The target is the gamma subunit of glutaconyl-CoA decarboxylase from Clostridia.

Target sequence: MSVAVNAPMAGKLISVDVKVGDAVKKGDPVATVEAMKMLIKVFAPSDGTVASIDAEPNTNVDPAKAIITLG

Starting antibody Fv, numbered sequentially along VH and along VL: VH: QVQLKQSGPGLVQPSQSLSITCTVSGFSLSSYPVHWVRQSPGKGLEWLGVINYKGDTKYNTPFTSRLSINKDNSKSQVFFKMNSLQSNDTAIYYCARTSRVGGTYFDYWGQGTLVTVSA VL: DILLTQSPVILSVSPGERVSFSCRASQSIQMYLHWYQQRTNGSPRLLIKYADQLQSGIPSRFSGSGSGTDFTLSINSVESEDIADYYCQQLGFQKITFGAGTKLELK

Computed backbone of the complex, before any changes:
């Protein structure tokens, strides 16, 4: 029972704003992506606990790859 | 109180350039991006481009060859210039801002500038 | 590009009725969908951000719902001041796009 948190669009991951073990609620901002010369927040799609951080800051991300896994 | 005030309406001859100044108050241009959006009967609301807090720009693809957005942070002004206007560029032009981070929505808009390109 | 399709084109209602506006995206945009009101001769005004979050200063009769591809804006009891055009907007695939709008009018 895991939930992937994906970027809303292709871009560069700037930061992951949570840590493994953190509790999050649906709609909490959890990461920041740069796209279109803008900083864009990534939001938790559901309640959960951060199980892993699956992407490194300063790398490319897109809607097909998880940035964070919630458990 | 956040405000974006635009220079007044314009009549533009075909092939001429359009210039609009958006003067902002209640926030700093060094902290917030400003976008330009136009609205026409034929195409509705159409995003044109953005200047971010650092002064970097991104333009919507059809406009890249003729659009220039610049700003002066100390005067709180954003400058929109579009070249080679034709009749289908007749529209109301808006400046609008988003938040610095997380903003994919436009929380404040200018009053709009009606631009008419004569036939 | 992601296409936003708003329906219906026109809603005709009486004051006090509940109304719903539909916005459908051509592919999933998760919750990254925003709603605007535009009165005659006015600028767009943000109502709802991120599908269901009411913007500060907007009356509580407005609400939003949906995720993925299907989104709804609702007014639970229409007032005369709500007569306007309503637009949905998204950011994805390196471009900001808007729906074509739904006009709300009184019978």
């Amino acid at each position: 029972m895991s939930v992937a948190v994906n970027a809303p669009m292709a871009g560069k991951l700037i930061s992951v704003d949570v840590k493994v073990g953190d509790a999050v609620k649906k709609g909490d901002p959890v990461a920041t992506v740069e796209a279109m010369k803008m900083l864009i927040k990534v939001f938790a799609p559901s309640d959960g606990t951060v199980a892993s951080i699956d992407a490194e800051p300063n790398t490319n991300v897109d809607p097909a790859k998880a940035i964070i896994t919630l458990g | 109180q956040v405000q974006l005030k635009q220079s007044g309406p314009g009549l533009v001859q075909p092939s001429q350039s359009l210039s609009i100044t958006c003067t902002v108050s209640g926030f700093s241009l060094s902290s917030y991006p400003v976008h330009w959006v136009r609205q026409s009967p034929g195409k509705g609301l159409e995003w044109l481009g953005v200047i971010n807090y650092k002064g970097d720009t991104k333009y919507n693809t059809p406009f890249t060859s003729r659009l220039s957005i610049n700003k002066d942070n100390s005067k709180s002004q954003v400058f929109f210039k579009m070249n080679s206007l034709q009749s289908n560029d007749t529209a109301i032009y808006y400046c609008a801002r988003t938040s610095r981070v997380g903003g994919t929505y436009f929380d404040y808009w200018g009053q709009g500038t009606l631009v008419t390109v004569s036939a | 590009d992601i296409l936003l399709t708003q329906s219906p084109v026109i809603l005709s209602v009486s004051p006090g009725e509940r109304v719903s506006f539909s916005c459908r995206a051509s592919q999933s945009i998760q919750m990254y969908l925003h709603w605007y009101q535009q009165r005659t001769n006015g600028s767009p005004r943000l109502l709802i951000k991120y599908a269901d979050q009411l913007q500060s200063g907007i009356p509580s009769r407005f609400s939003g719902s949906g995720s993925g591809t299907d989104f709804t804006l609702s007014i639970n009891s229409v007032e005369s001041e709500d007569i306007a055009d309503y637009y949905c907007q998204q950011l994805g695939f390196q471009k900001i796009t808007f729906g074509a709008g739904t006009k709300l009018e009184l019978k």

Nothing here was measured in a lab: every structure and every outcome is a computer prediction.

## Step 1: VH 103, VL 30 and 32

Does VH Gly103Ile with VL Gln30Trp/Tyr32Glu disrupt association with the target? Yes, predicted association is severely disrupted. In the parent, the best design so far, VL Gln30 hydrogen-bonds to the backbone of target Ala7. VL Tyr32 lies against target Pro8 and Phe43 and bonds to the Phe43 backbone, while VH Gly103 grazes target Leu39. The variant has no reliable pose, and no single edit can be blamed.

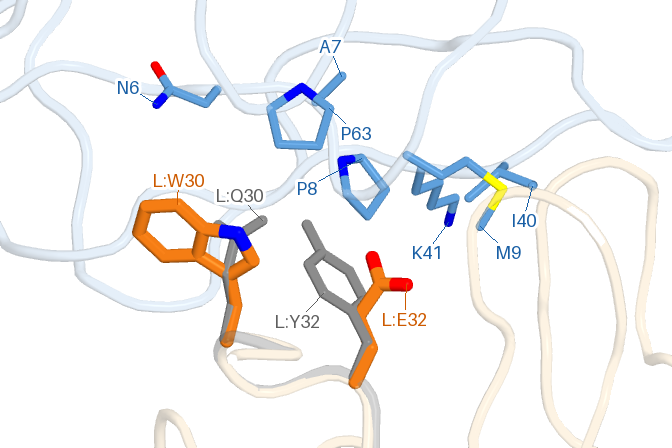
VL Gln30Trp/Tyr32Glu laid onto the parent's pose near target Ala7 and Pro8, with old side chains gray, new ones orange and target residues blue. Only one of the repeated predictions is pictured each time, with dashes for its possible hydrogen bonds; some don't hold up in repeat predictions, and the text doesn't count them.

## Step 2: VH 57 and 102, VL 91

Does VH Thr57Lys/Gly102Ala with VL Leu91Pro leave affinity intact? No, predicted affinity drops, and the pose becomes uncertain. VH Thr57 only brushes target Lys37, but VH Gly102 pairs backbone to backbone with target Leu39, and VL Leu91 rests on target Met9 and Met36. Alanine might crowd the pairing, or proline might distort CDR-L3.

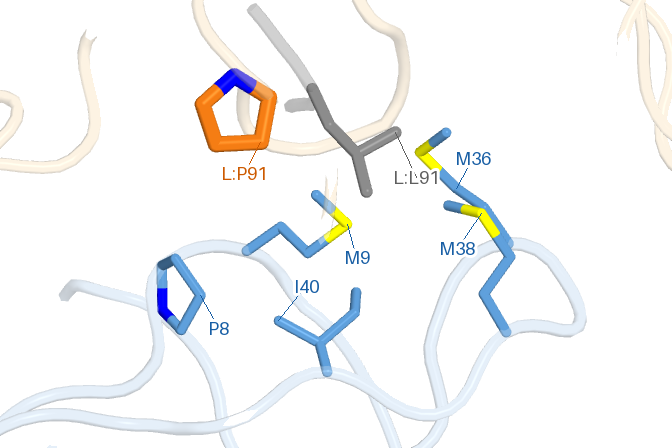
VL Leu91Pro with target Met9, Met36 and Met38.

## Step 3: VH 101 and VL 91

Does VH Val101Met with VL Leu91Tyr reduce affinity? Yes, the prediction is weaker binding, with no dependable pose. VH Val101 sits against target Leu39 and Lys41, and VL Leu91 against the two methionines. Both replacements are larger, so either may overfill its space.

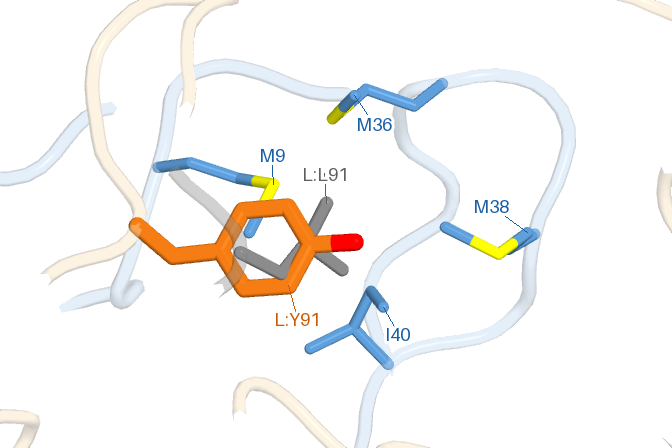
VL Leu91Tyr with target Met9, Met36 and Ile40.

## Step 4: VL 32

Does VL Tyr32Leu disrupt association? Yes, modelled association weakens and the pose is unresolved. Leucine is hydrophobic, but it has neither a flat ring for target Pro8 and Phe43 nor a hydroxyl for the Phe43 backbone. This lone edit suggests that hydrophobicity is not enough here.

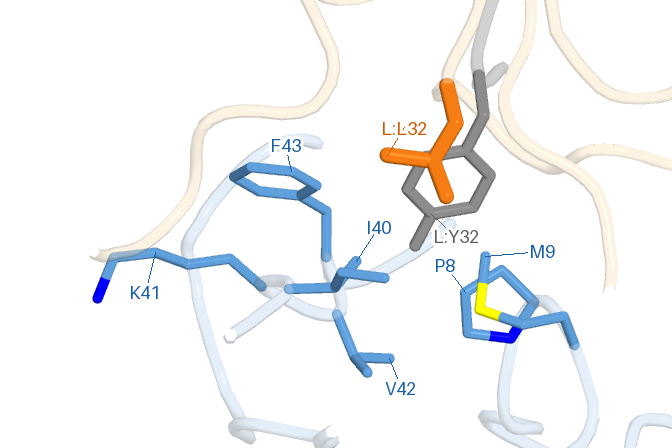
VL Tyr32Leu with target Pro8 and Phe43.

## Step 5: VH 58 and VL 93

Does VH Lys58Met with VL Phe93Leu leave affinity intact? Yes, predicted affinity is about the same. Methionine at VH 58 keeps the contact with target Met36 but loses Lys37, and leucine at VL 93 gives up a faint touch on target Met9. Neither lost contact seems essential, but without a gain the parent stays.

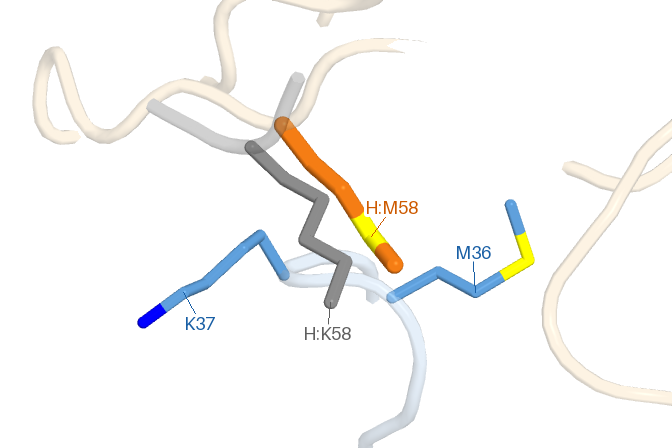
VH Lys58Met with target Met36 and Lys37.

## Step 6: VL 94

Does VL Gln94Glu reduce affinity? No, it leaves computed affinity roughly as is. Glutamine skims target Met9, Ala10 and Met36, and glutamate skims only Met36. So light a contact apparently tolerates a negative charge. The edit is not kept.

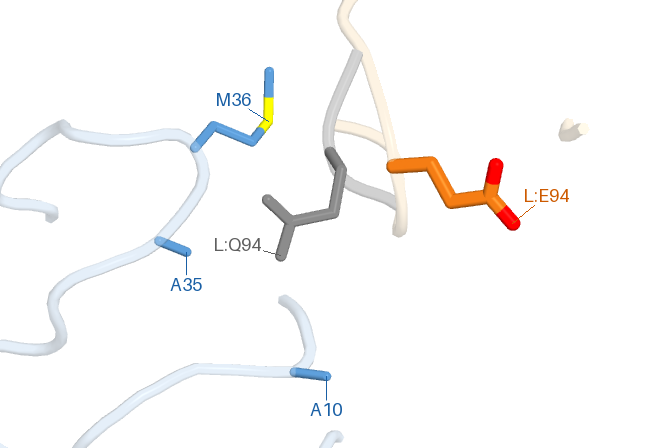
VL Gln94Glu with target Ala10, Ala35 and Met36.

## Step 7: VH 53 and VL 32

Does VH Tyr53Ile with VL Tyr32Leu disrupt association? Yes, association is predicted to suffer, and no clear pose emerges. Losing the ring and hydroxyl at VL 32 was already costly alone, so this says little about VH Tyr53, which just reaches target Leu39.

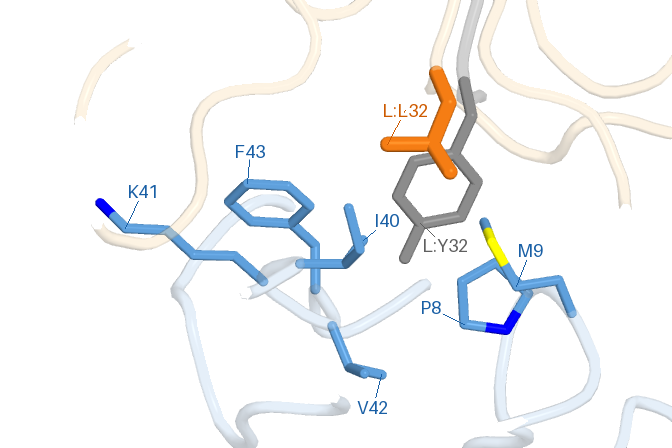
VL Tyr32Leu with target Pro8, Val42 and Phe43.

## Step 8: VL 30

Does VL Gln30Val leave affinity intact? No, expected affinity falls, and the binder cannot be placed reliably. Valine's short, nonpolar side chain cannot reproduce glutamine's hydrogen bond to the backbone of target Ala7, which probably helps anchor CDR-L1.

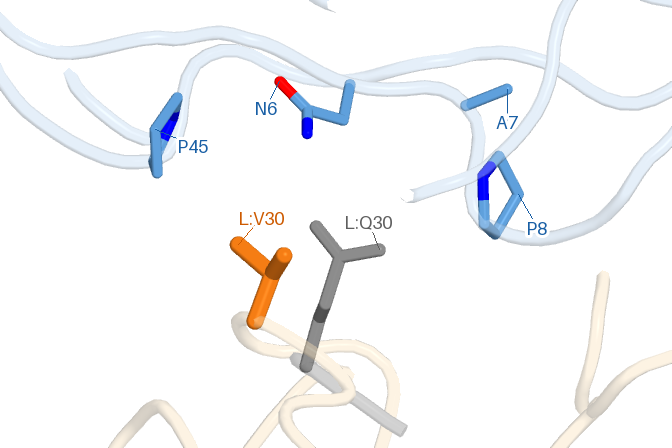
VL Gln30Val with target Asn6, Ala7 and Pro8.

## Step 9: VH 35, VL 50 and 93

Does VH His35Asp with VL Tyr50Phe/Phe93Leu reduce affinity? Yes, it lowers predicted affinity and leaves the pose in doubt. In the parent, VH His35 meets target Met38, VL Tyr50 meets target Phe43, and VL Phe93 grazes target Met9. Aspartate puts a charge where a ring met a nonpolar side chain, a plausible but unisolated cause.

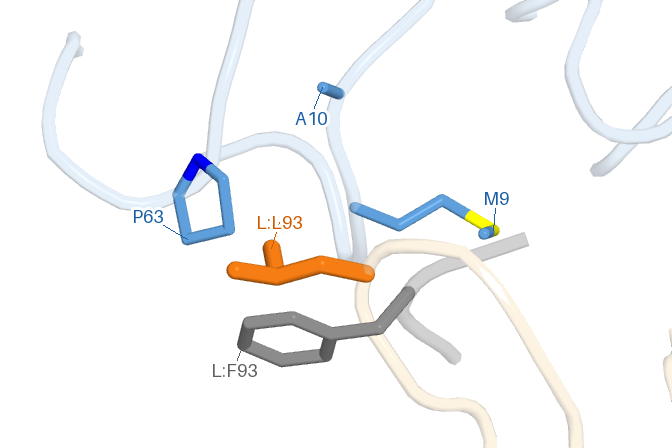
VL Phe93Leu with target Met9, Ala10 and Pro63.

## Step 10: VL 50

Does VL Tyr50Phe disrupt association? No, modelled association is essentially unaffected. The ring still lies against target Phe43, so the hydroxyl seems dispensable, although VH Lys58 slips off target Met36. The result points further toward VH His35Asp in step 9. The parent stays.

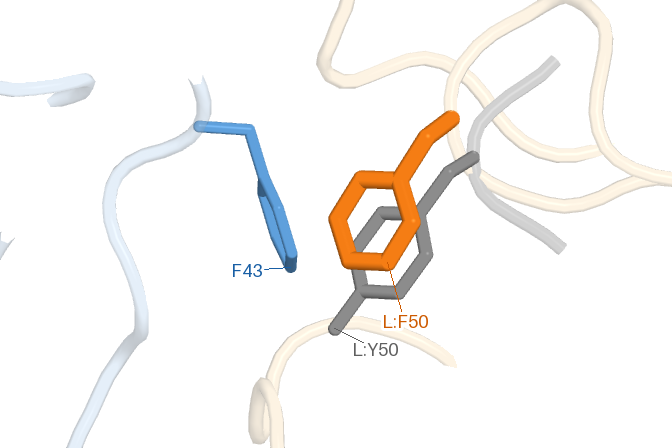
VL Tyr50Phe with target Phe43.

## Step 11: VH 56 and 100

Does VH Asp56Glu/Arg100Glu leave affinity intact? No, predicted affinity actually increases, and this becomes the parent. Glutamate at VH 56 still leans on target Lys37, though it approaches the like charge of target Glu34. VH 100 loses its slight touch on target Leu39, and VH Lys58 leaves Lys37. These contacts do not explain the gain. A more negative binder may suit the target's nearby lysines, but neither edit is tested alone.

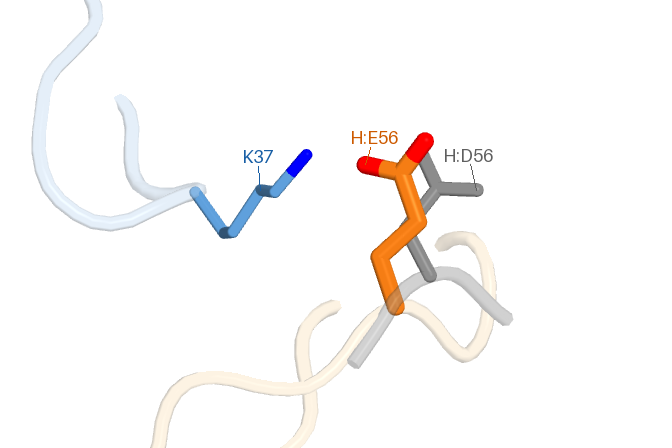
VH Asp56Glu with target Lys37.

## Step 12: VH 101, VL 30 and 93

Does VH Val101Glu with VL Gln30Leu/Phe93Leu reduce affinity? Yes, computed affinity declines. Glutamate at VH 101 loses valine's hold on target Leu39 and Lys41. Leucine at VL 30 trades the hydrogen bond to target Ala7 for packing against Asn6, while VL 93 still brushes target Met9. Either loss could be responsible, and the second echoes step 8.

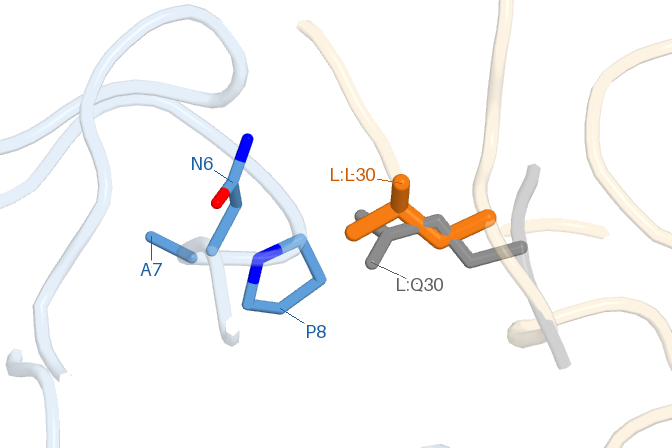
VL Gln30Leu with target Asn6, Ala7 and Pro8.

## Step 13: VL 91, 93 and 94

Does VL Leu91Ile/Phe93Glu/Gln94Glu disrupt association? No, association is predicted to improve, and all three edits carry forward. Isoleucine retains target Met9 and Met36 with the same volume in a different shape. VL Glu93 lightly touches both and Ala10, while VL Glu94 forfeits a bond that glutamine makes to the Ala10 backbone in this parent. VL Gln94Glu alone was neutral earlier, hinting that the other edits matter, but the contacts show no clear cause.

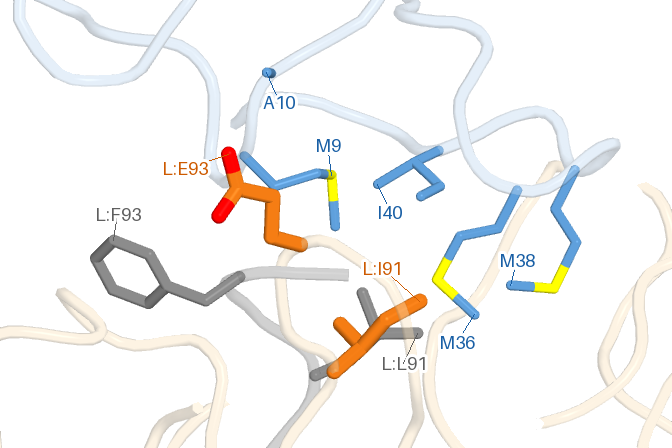
VL Leu91Ile/Phe93Glu with target Met9, Ala10 and Met36.

## Step 14: VL 32

Does VL Tyr32Asn leave affinity intact? No, modelled affinity drops. Asparagine only grazes target Pro8 and loses both the packing and the hydrogen bond at Phe43. With polar asparagine and nonpolar leucine each falling short, the site appears to need tyrosine's combination of ring, reach and hydroxyl.

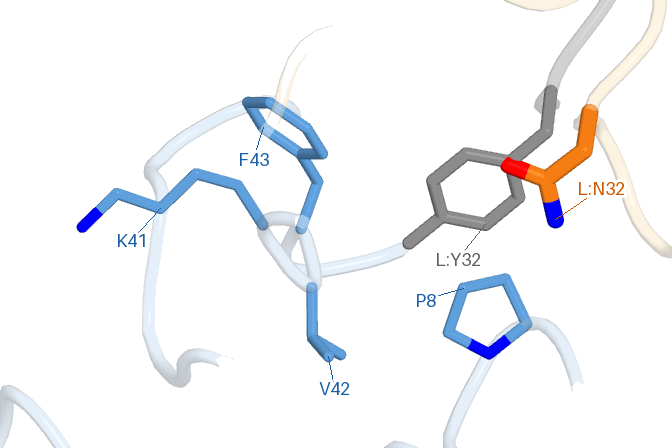
VL Tyr32Asn with target Pro8 and Phe43.

## Step 15: VH 33

Does VH Pro33Val reduce affinity? No, it raises predicted affinity, and the edit joins the parent. Proline makes no lasting contact, whereas valine settles against target Met38. This added hydrophobic contact is the likely reason, though removing proline may also relax CDR-H1.

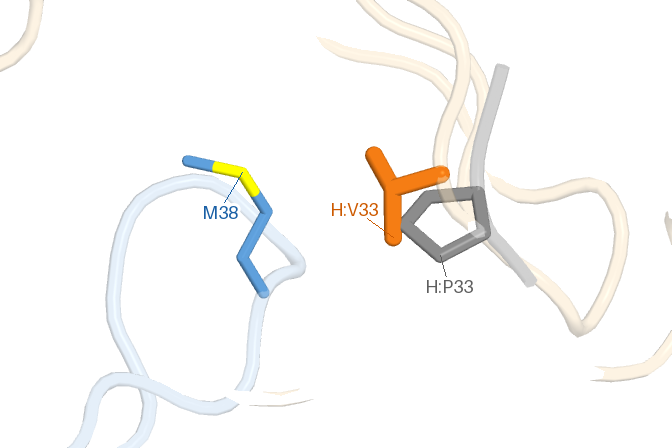
VH Pro33Val with target Met38.

## Step 16: VH 102 and VL 31

Does VH Gly102Lys with VL Met31Ile disrupt association? Yes, predicted association weakens sharply. VH Gly102 now forms backbone hydrogen bonds with both target Leu39 and Lys41, and lysine keeps only glancing contact. At VL 31, methionine covers target Phe43 and Pro45, but the shorter isoleucine hardly reaches Phe43. Both losses may contribute.

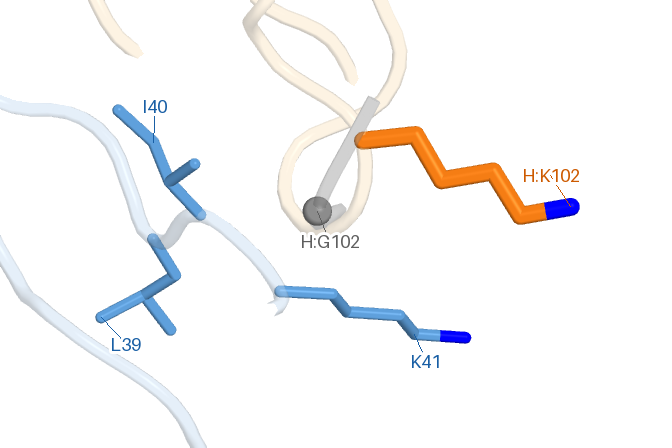
VH Gly102Lys with target Leu39, Ile40 and Lys41.

## Step 17: VH 102 and VL 95

Does VH Gly102Lys with VL Lys95Pro leave affinity intact? No, expected affinity falls steeply. The backbone bonds vanish again, leaving a faint touch on target Lys41. VL 95 loses its slight contact with target Met36, and VL Ile91 comes off that residue too. Two large losses sharing VH Gly102Lys suggest that this close approach to the target's strand leaves no room for lysine, although that edit is never isolated.

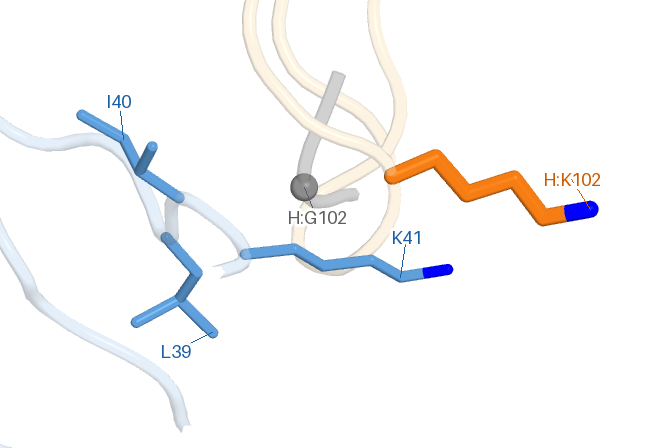
VH Gly102Lys beside target Leu39 and Lys41.

## What the target wants

The best design comes from step 15 and carries VH Pro33Val/Asp56Glu/Arg100Glu with VL Leu91Ile/Phe93Glu/Gln94Glu. It has a confidently modelled interface and is predicted to bind far better than the start.

Final sequence: VH: QVQLKQSGPGLVQPSQSLSITCTVSGFSLSSYVVHWVRQSPGKGLEWLGVINYKGETKYNTPFTSRLSINKDNSKSQVFFKMNSLQSNDTAIYYCARTSEVGGTYFDYWGQGTLVTVSA VL: DILLTQSPVILSVSPGERVSFSCRASQSIQMYLHWYQQRTNGSPRLLIKYADQLQSGIPSRFSGSGSGTDFTLSINSVESEDIADYYCQQIGEEKITFGAGTKLELK

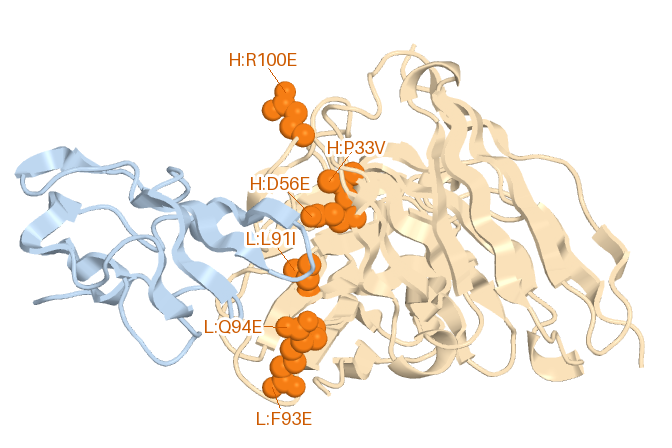
The whole final complex, with the target pale blue, the binder pale orange and side chains that differ from the start as orange spheres.

The predictions favor glycine at VH 102, pairing with the backbone of target Leu39 and Lys41, and a compact valine beside it at VH 101. They favor tyrosine at VL 32 and glutamine at VL 30 for hydrogen bonds to the backbone of target Phe43 and Ala7. The Phe43 side chain is also covered by VL Met31 and a ring at VL 50, where tyrosine and phenylalanine both serve.

The target's methionines appear to want close, uncharged neighbors. VH Val33, His35 and Val50 surround Met38. VL Ile91 spans Met9 and Met36, and VH Trp47 and VL Ile96 add to the cover on Met36. At target Lys37, VH Asn52 bonds to the backbone and VH Glu56 rests alongside, while VL Asp52 forms a salt bridge with target Lys26.

Glutamates at the margins, at VH 56 and 100 and VL 93 and 94, belong to favored combinations, though their individual value is uncertain. The predictions argue most directly against replacing VL Tyr32 or removing the polar side chain at VL 30. On the evidence of combined edits, they also discourage a side chain at VH 102, an acid at VH 35 or 101, extra bulk at VH 101 or VL 91, and proline at VL 91.